Nanobody design against an antibiotic biosynthesis monooxygenase

The surface this nanobody covers is mostly a strand near the C-terminus of the target, with the loop leading into it, part of a neighbouring helix and a little of the N-terminus. The target is an antibiotic biosynthesis monooxygenase from Alphaproteobacteria. All structures and binding outcomes here are computed predictions, and none comes from an experiment.

Target sequence: MTQKQIQLTGAMICTTERLAEVRAALPEHIRLTRLEPGCLKFDVVERDGGRFEVDELFSDRAAFDAHQARGAASDWARVTAGLPREYEISEV

Starting nanobody: QVQLVESGGGSAQPGGSLRLSCAVSGSIYNVRESGWFRQAPGKQRELVARIERESGTINYADSVKGRFTISRDNGWNTVYLQSNSLKPEDSAVYYCNVKTLLPDLNYKIKYWGQGTQVTVSS

In silico complex, binder last:
């Protein structure tokens, strides 16, 4: 059976007050995510107004779930807690 | 983890009917809207029908109005599309879509299923 890949796209909105901390934490979050088994794409682009646009692709549901679990236990989760997010998650 | 599973697709003759189902599994906090989209080869994904939980608002694409009916169970665990008077133009992959809001975290998340093929013979 062919496994469906998991795509997440969208944005996180960071307030001005938290921008410095989010910017400081982002490179390590990207580095660790790209090292995860099954991470096929993990791109983050900062736009005006503190909008951090994301485009993520994982090889299967297990890889995606493992990513979500690692992220929830990471410094990234602490640094970004409570920031609004608008995501789309799909099988591709 | 939330997963959407579509079923009920398949082949039909013109004028026939199919009932599509979308089962929502996993931990989902608060479904606000469910819907069906479709995509034919070489075309953009288009809305077929949507139903909003709080208002009860239902919208249909003009091309299916009067022929298709969206509904859901009381718990919003399953969303249905009753597709009657099928035409060859209805042939497409049909996708379930669920919109949620996580109030405590300000997360707006849209979930998409993997799709189910509907083929109406010409």
């Amino acid at each position: 059976m062919t496994q469906k890949q998991i795509q997440l796209t969208g944005a996180m909105i960071c307030t001005t007050e938290r921008l410095a901390e989010v910017r400081a934490a982002l490179p390590e979050h990207i580095r660790l995510t790209r090292l995860e088994p099954g991470c096929l794409k993990f791109d983050v682009v900062e736009r005006d107004g503190g909008r951090f646009e994301v485009d993520e692709l994982f090889s299967d549901r297990a890889a995606f779930d493992a990513h979500q679990a690692r992220g929830a236990a990471s410094d990234w989760a602490r640094v970004t807690a409570g920031l609004p997010r608008e995501y789309e998650i799909s099988e591709v | 983890q939330v997963q959407l599973v579509e079923s009920g697709g398949g082949s039909a003759q013109p004028g026939g009917s199919l009932r599509l189902s979308c089962a929502v599994s996993g931990s989902i906090y608060n479904v606000r809207e469910s819907g069906w989209f479709r995509q034919a080869p070489g075309k953009q994904r288009e809305l077929v029908a949507r139903i909003e939980r709080e208002s009860g608002t239902i919208n249909y694409a003009d091309s299916v109005k009067g022929r298709f009916t969206i509904s859901r169970d009381n718990g919003w665990n399953t969303v249905y599309l009753q597709s009657n008077s099928l035409k060859p133009e209805d042939s497409a992959v049909y996708y379930c879509n669920v919109k949620t809001l996580l109030p405590d975290l300000n997360y707006k998340i849209k979930y998409w299923g993997q799709g189910t093929q509907v083929t109406v013979s010409s």

Numbering is sequential along each chain and follows no antibody scheme. The target strand reads R85, E86, Y87, E88, I89, S90, E91. Because side chains alternate along a strand, R85, Y87 and I89 point one way and the acidic E86 and E88 the other. G82, L83 and P84 form the preceding loop, R61, D65 and Q68 are helical, and K4 lies in a loop near the N-terminus.

Each variant is made from the template, meaning the best design so far, and is compared with it. The first template is the starting nanobody, which the model cannot place on the target with confidence.

1. Y107W, in the binder's CDR3 loop, increases predicted affinity. Where there was no reliable placement with tyrosine, the tryptophan now rests against target R85. An indole offers a broad, flat surface to an arginine side chain, which may be what anchors the loop. This variant becomes the template.

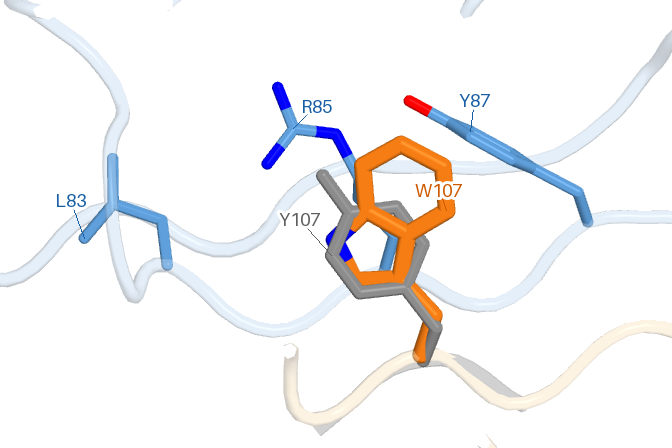
Y107W, with the old side chain in gray, the new one in orange, and target L83, R85 and Y87 in blue. Dashes in these pictures mark polar contacts in a single prediction; the discussion ignores those that don't recur across predictions.

2. K108Y+K110R, both in CDR3, makes the nanobody less likely to bind, by the model. The main-chain hydrogen bonds persist, from position 108 to target R85 and Y87 and from 110 to target Y87 and I89, as in paired strands. Y108 adds contact with target E86, while R110 still touches target E88 but lacks the lysine's salt bridge. Removing a positive charge beside these glutamates may be costly, though the substitutions cannot be judged separately. Neither is kept.

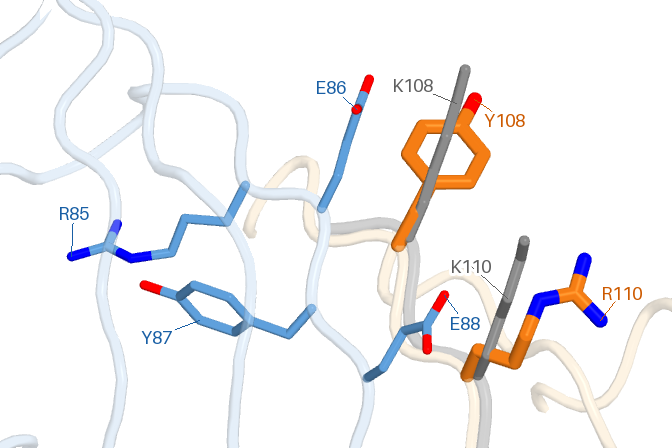
K108Y+K110R beside target R85, E86, Y87 and E88.

3. With K99L, near the start of CDR3, predicted affinity increases. Neither side chain makes a lasting contact with the target. Elsewhere, binder N106 gains a hydrogen bond to the backbone of target G82, while binder I109 loses contact with target Y87 and binder K110 loses its salt bridge to E88. The benefit is presumably indirect, perhaps through the way the loop sits, and it comes despite the missing salt bridge. L99 joins the template.

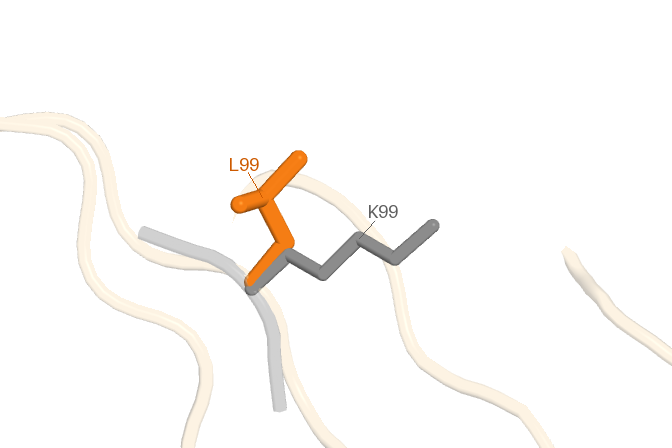
K99L, with no target residue near enough to be drawn.

4. The CDR3 pair I109L+Y111M decreases predicted affinity sharply. In the template, both I109 and Y111 lie against target I89; after the change, the model no longer settles on a binding arrangement. The replacements are still hydrophobic, so side-chain shape probably matters at one or both positions. The template stays as it is.

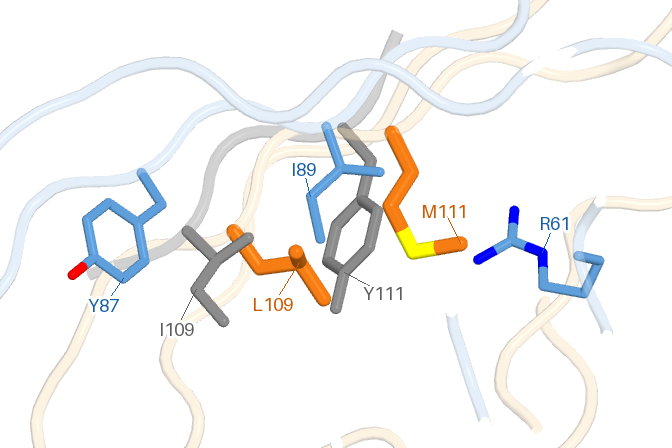
I109L+Y111M with target R61, Y87 and I89.

5. Carrying P103R+K110R in CDR3, the nanobody is more likely to bind, by the model. Position 103 has no stable target contact as proline or arginine. R110 retains the backbone bonds to target Y87 and I89 but gives up the lysine's contact with E88, and binder Q114 loses a hydrogen bond to target K4. These losses do not explain the gain, which might reflect added positive charge or a loop freed from proline's constraint. Both substitutions are carried forward.

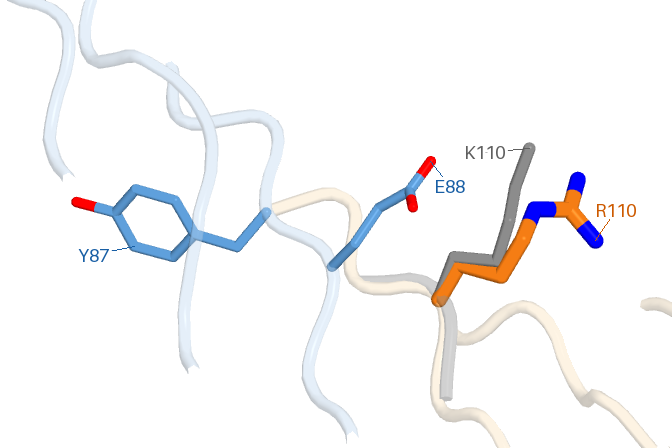
K110R next to target Y87 and E88.

6. L105V+I109L, again in CDR3, decreases predicted affinity. Valine at 105 only grazes target G82 and L83, as leucine does. L109 meets target Y87 and I89, as I109 does in the current template, and binder R110 picks up contact with target E88. The contacts offer no clear cause. Losing a beta-branched, strand-favouring isoleucine is one possibility, but L105V could also be responsible. The pair is dropped.

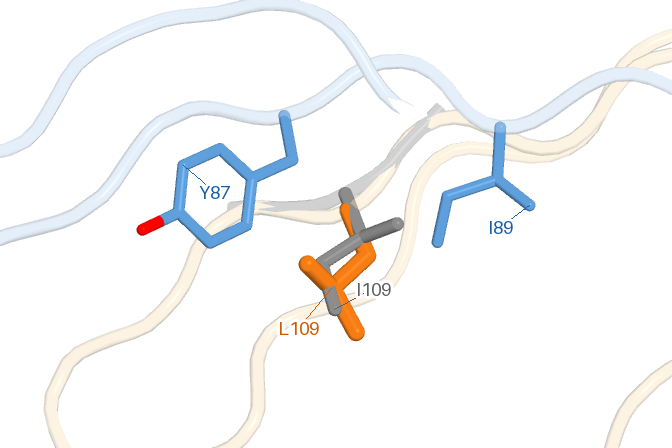
I109L with target Y87 and I89.

7. R110Y leaves the design less likely to bind, by the model. The tyrosine preserves the main-chain pairing with target Y87 and I89 and lays its ring against E86 and E88, while binder Q114 regains its hydrogen bond to target K4. The extra contact evidently does not make up for what is lost, most plausibly a positive charge facing the acidic side of the strand. The template keeps R110.

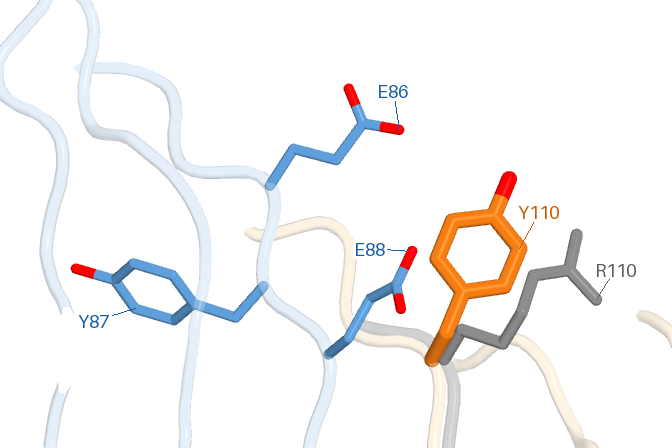
R110Y alongside target E86, Y87 and E88.

8. For I28T+T100V, in CDR1 and CDR3 respectively, predicted affinity increases. Neither position holds a steady contact with the target before or after, so the interface gives no explanation. An effect on the conformation of the binder's own loops is conceivable, but neither substitution can be credited alone. Both enter the template.

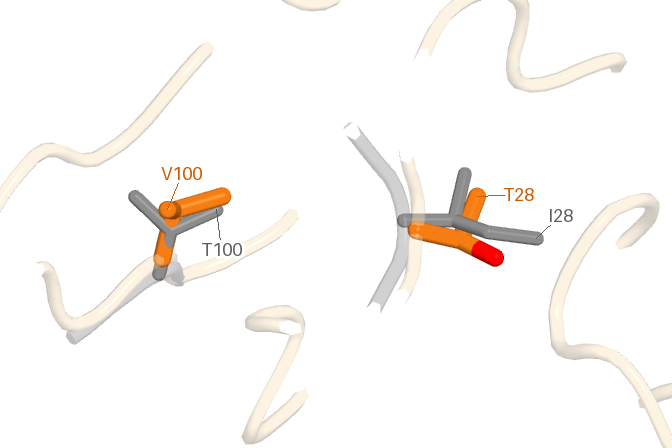
I28T+T100V, with no target residue close enough to show.

9. I109Y+Y111F makes binding much less likely, by the model. Y109 still touches target Y87 and I89, and F111 still touches I89, but their neighbours rearrange. Binder W107 loses contact with target Y87 and gains a hydrogen bond to the backbone of L83; binder N106 loses its bond to target G82; and binder R110 gains contact with target E88. A bulky ring at 109 may crowd the tryptophan away from Y87, although the lost hydroxyl at 111 cannot be ruled out. The template is unchanged.

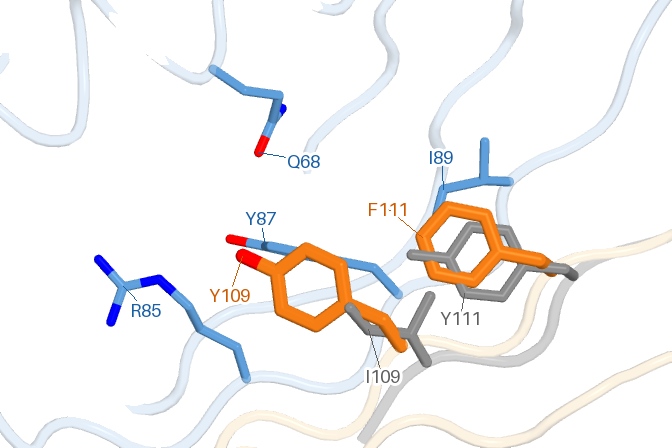
I109Y+Y111F among target Q68, R85, Y87 and I89.

10. Reverting to lysine with R110K leaves predicted affinity about the same. The lysine makes the same backbone bonds to target Y87 and I89 and adds contact with E88. Either basic residue seems to serve, which hints that P103R mattered more in variant 5, though it is not tested alone. R110 remains in the template.

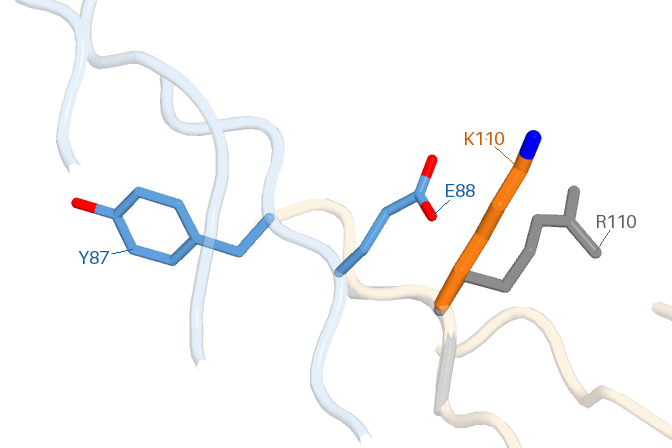
R110K beside target Y87 and E88.

11. With L105Y+R110Q, predicted affinity decreases steeply. The contacts hardly register the change: Y105 brushes target G82 and L83, and Q110 keeps its main chain paired with target Y87 and I89. Loss of the positive charge at 110 would agree with variant 7, but the larger ring at 105 may carry its own penalty. Neither substitution is retained.

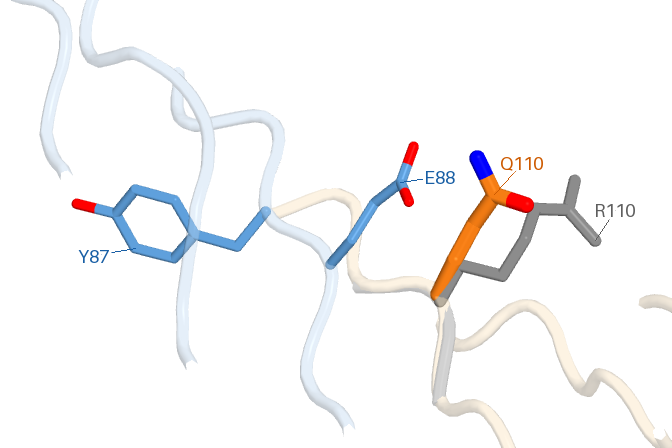
R110Q with target Y87 and E88.

12. The W107F variant is less likely to bind, by the model. Tryptophan spans target R85 and Y87, whereas phenylalanine reaches only R85. Taken with the starting tyrosine, this suggests that a single six-membered ring is too small for the patch and that the breadth of the indole counts. W107 stays.

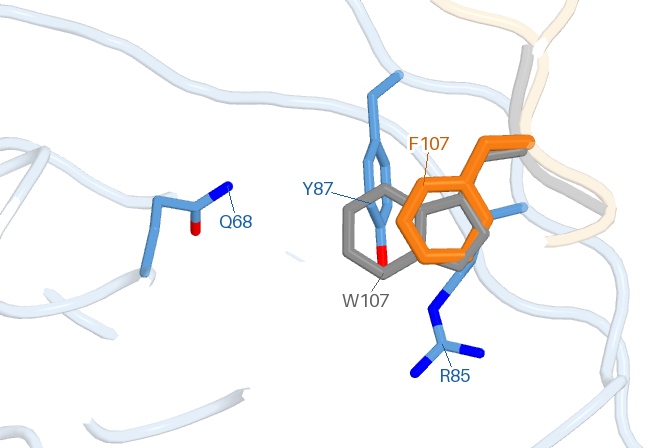
W107F near target Q68, R85 and Y87.

13. Y111V produces little change in predicted affinity. Tyrosine sits against target I89, while the shorter valine only just reaches it. Neither the ring nor its hydroxyl appears essential, and a small hydrophobic residue well suited to a strand seems to do as well. The template keeps Y111.

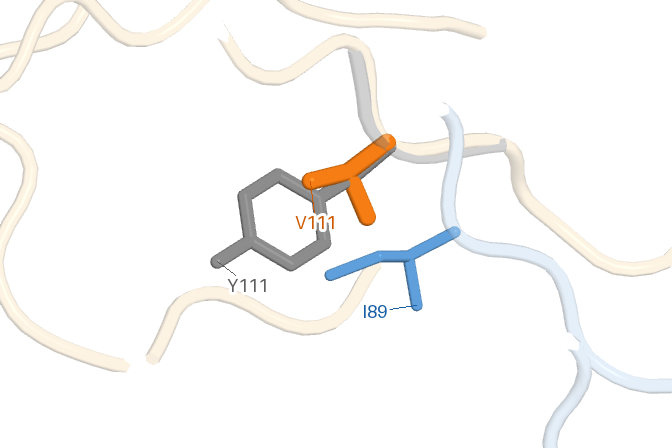
Y111V and target I89.

14. Combined as L105Y+W107F, these substitutions make the nanobody far less likely to bind, by the model. F107 again touches target R85 without Y87. In addition, Y105 loses the leucine's light contact with target G82 and L83, and binder N106 comes away from target P84. The drop is larger than for W107F alone, which suggests that tyrosine at 105 disturbs the approach to the target loop. The variant is set aside.

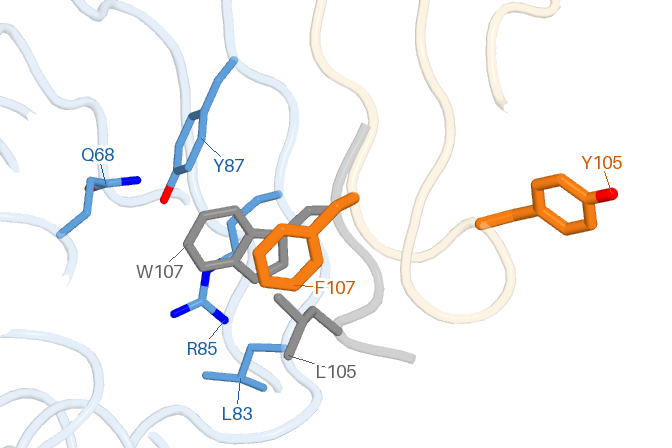
L105Y+W107F with target Q68, L83, R85 and Y87.

15. After L101I+R110K, both in CDR3, the design is about as likely to bind as the template, by the model. Position 101 has no persistent target contact with either isomer. K110 behaves as in variant 10, keeping the backbone pairing and touching target E88. Both conservative changes appear tolerated, and neither is adopted.

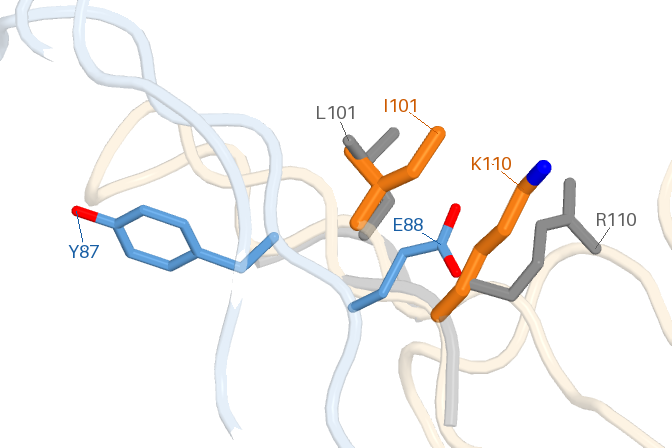
L101I+R110K, shown with target Y87 and E88.

16. R110G greatly decreases predicted affinity. Arginine here pairs its backbone with target Y87 and I89, but with glycine the model finds no dependable placement for the nanobody. Glycine can form the same main-chain bonds in principle, yet it is flexible and a poor strand former, so it probably loosens the paired segment as well as removing the charge. The template stands.

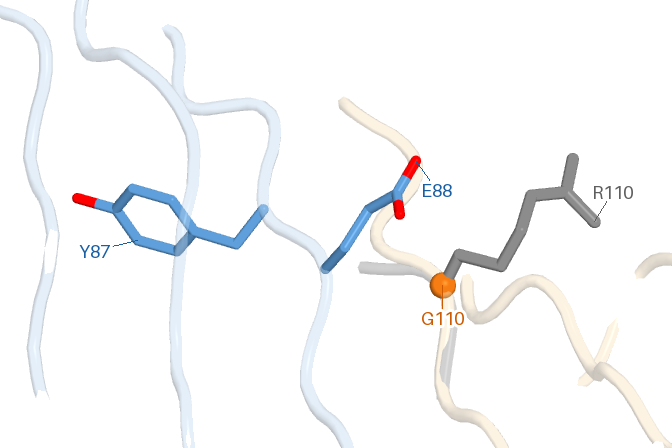
R110G, with the variant laid onto the template's pose, beside target Y87 and E88.

17. Y111D brings a large decrease in predicted affinity. The aspartate makes only marginal contact with target I89, where tyrosine lies against it. Valine gives up similar contact without penalty, so the likelier cause is the aspartate itself: it puts a negative charge beside a hydrophobic residue on an already acidic strand, and it favours strand geometry poorly. Y111 is retained.

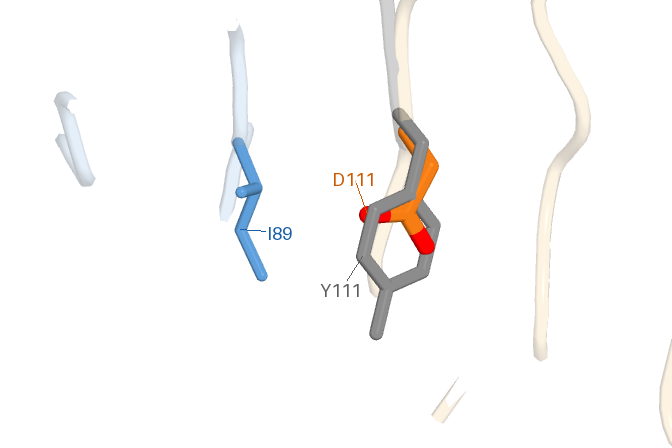
Y111D next to target I89.

18. With L105Y+Y111D, binding becomes much less likely, by the model. The template's L105 skims target G82 and L83 and its Y111 meets target I89, but the variant cannot be positioned with confidence. Y111D alone still allows a placement, so disturbing both ends of the contact segment may be more than the interface tolerates. Neither substitution is kept.

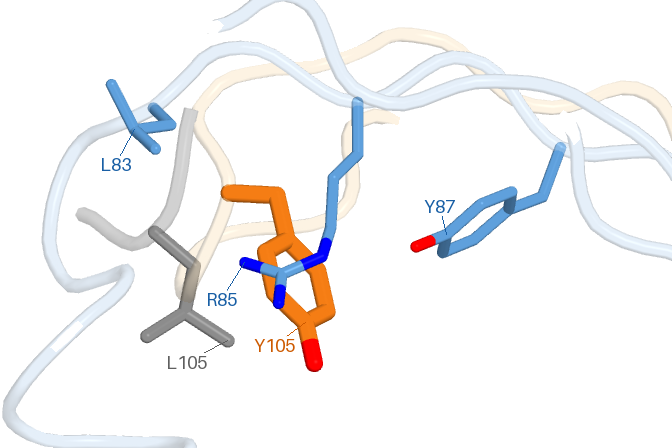
L105Y, with the variant laid onto the template's pose, near target L83, R85 and Y87.

The best design overall is variant 8, which differs from the start by I28T+K99L+T100V+P103R+Y107W+K110R. Its predicted affinity is far higher than that of the starting nanobody, and its interface is modelled with confidence.

Final sequence: QVQLVESGGGSAQPGGSLRLSCAVSGSTYNVRESGWFRQAPGKQRELVARIERESGTINYADSVKGRFTISRDNGWNTVYLQSNSLKPEDSAVYYCNVLVLLRDLNWKIRYWGQGTQVTVSS

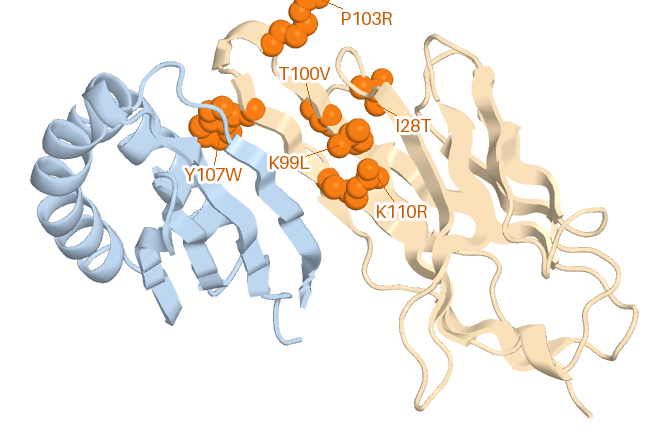
The whole final complex, with the target in pale blue, the binder in pale orange and the side chains that differ from the start as orange spheres.

What the predictions favour against this target is a CDR3 that pairs with the target strand as an additional strand. Main-chain hydrogen bonds run from binder N106 to target R85, from K108 to R85 and Y87, from R110 to Y87 and I89, and from framework W112 to I89. Around that pairing, binder N106 bonds to the backbone of target G82 and rests on P84, and binder K108 lies along target E86. Binder W112 hydrogen-bonds to target E88 and touches S90, while framework Q3 meets target R61.

On the face formed by target R85, Y87 and I89, the model prefers tryptophan at binder position 107, isoleucine at 109 and an uncharged residue with hydrophobic surface, tyrosine or valine, at 111. The case for I109 is less direct, since it is only ever replaced alongside another residue. Facing target E86 and E88, the model favours arginine or lysine at 110, with no apparent need for a fixed salt bridge. Positions away from the contact surface matter too, as K99L and I28T+T100V show.

The predictions argue against a smaller ring at 107, glycine or tyrosine at 110, aspartate at 111 and, on the evidence of paired substitutions, tyrosine at 105. Added contact alone is a poor guide here. The favoured side chains are those that seem to support the strand pairing while matching the face of the target they meet.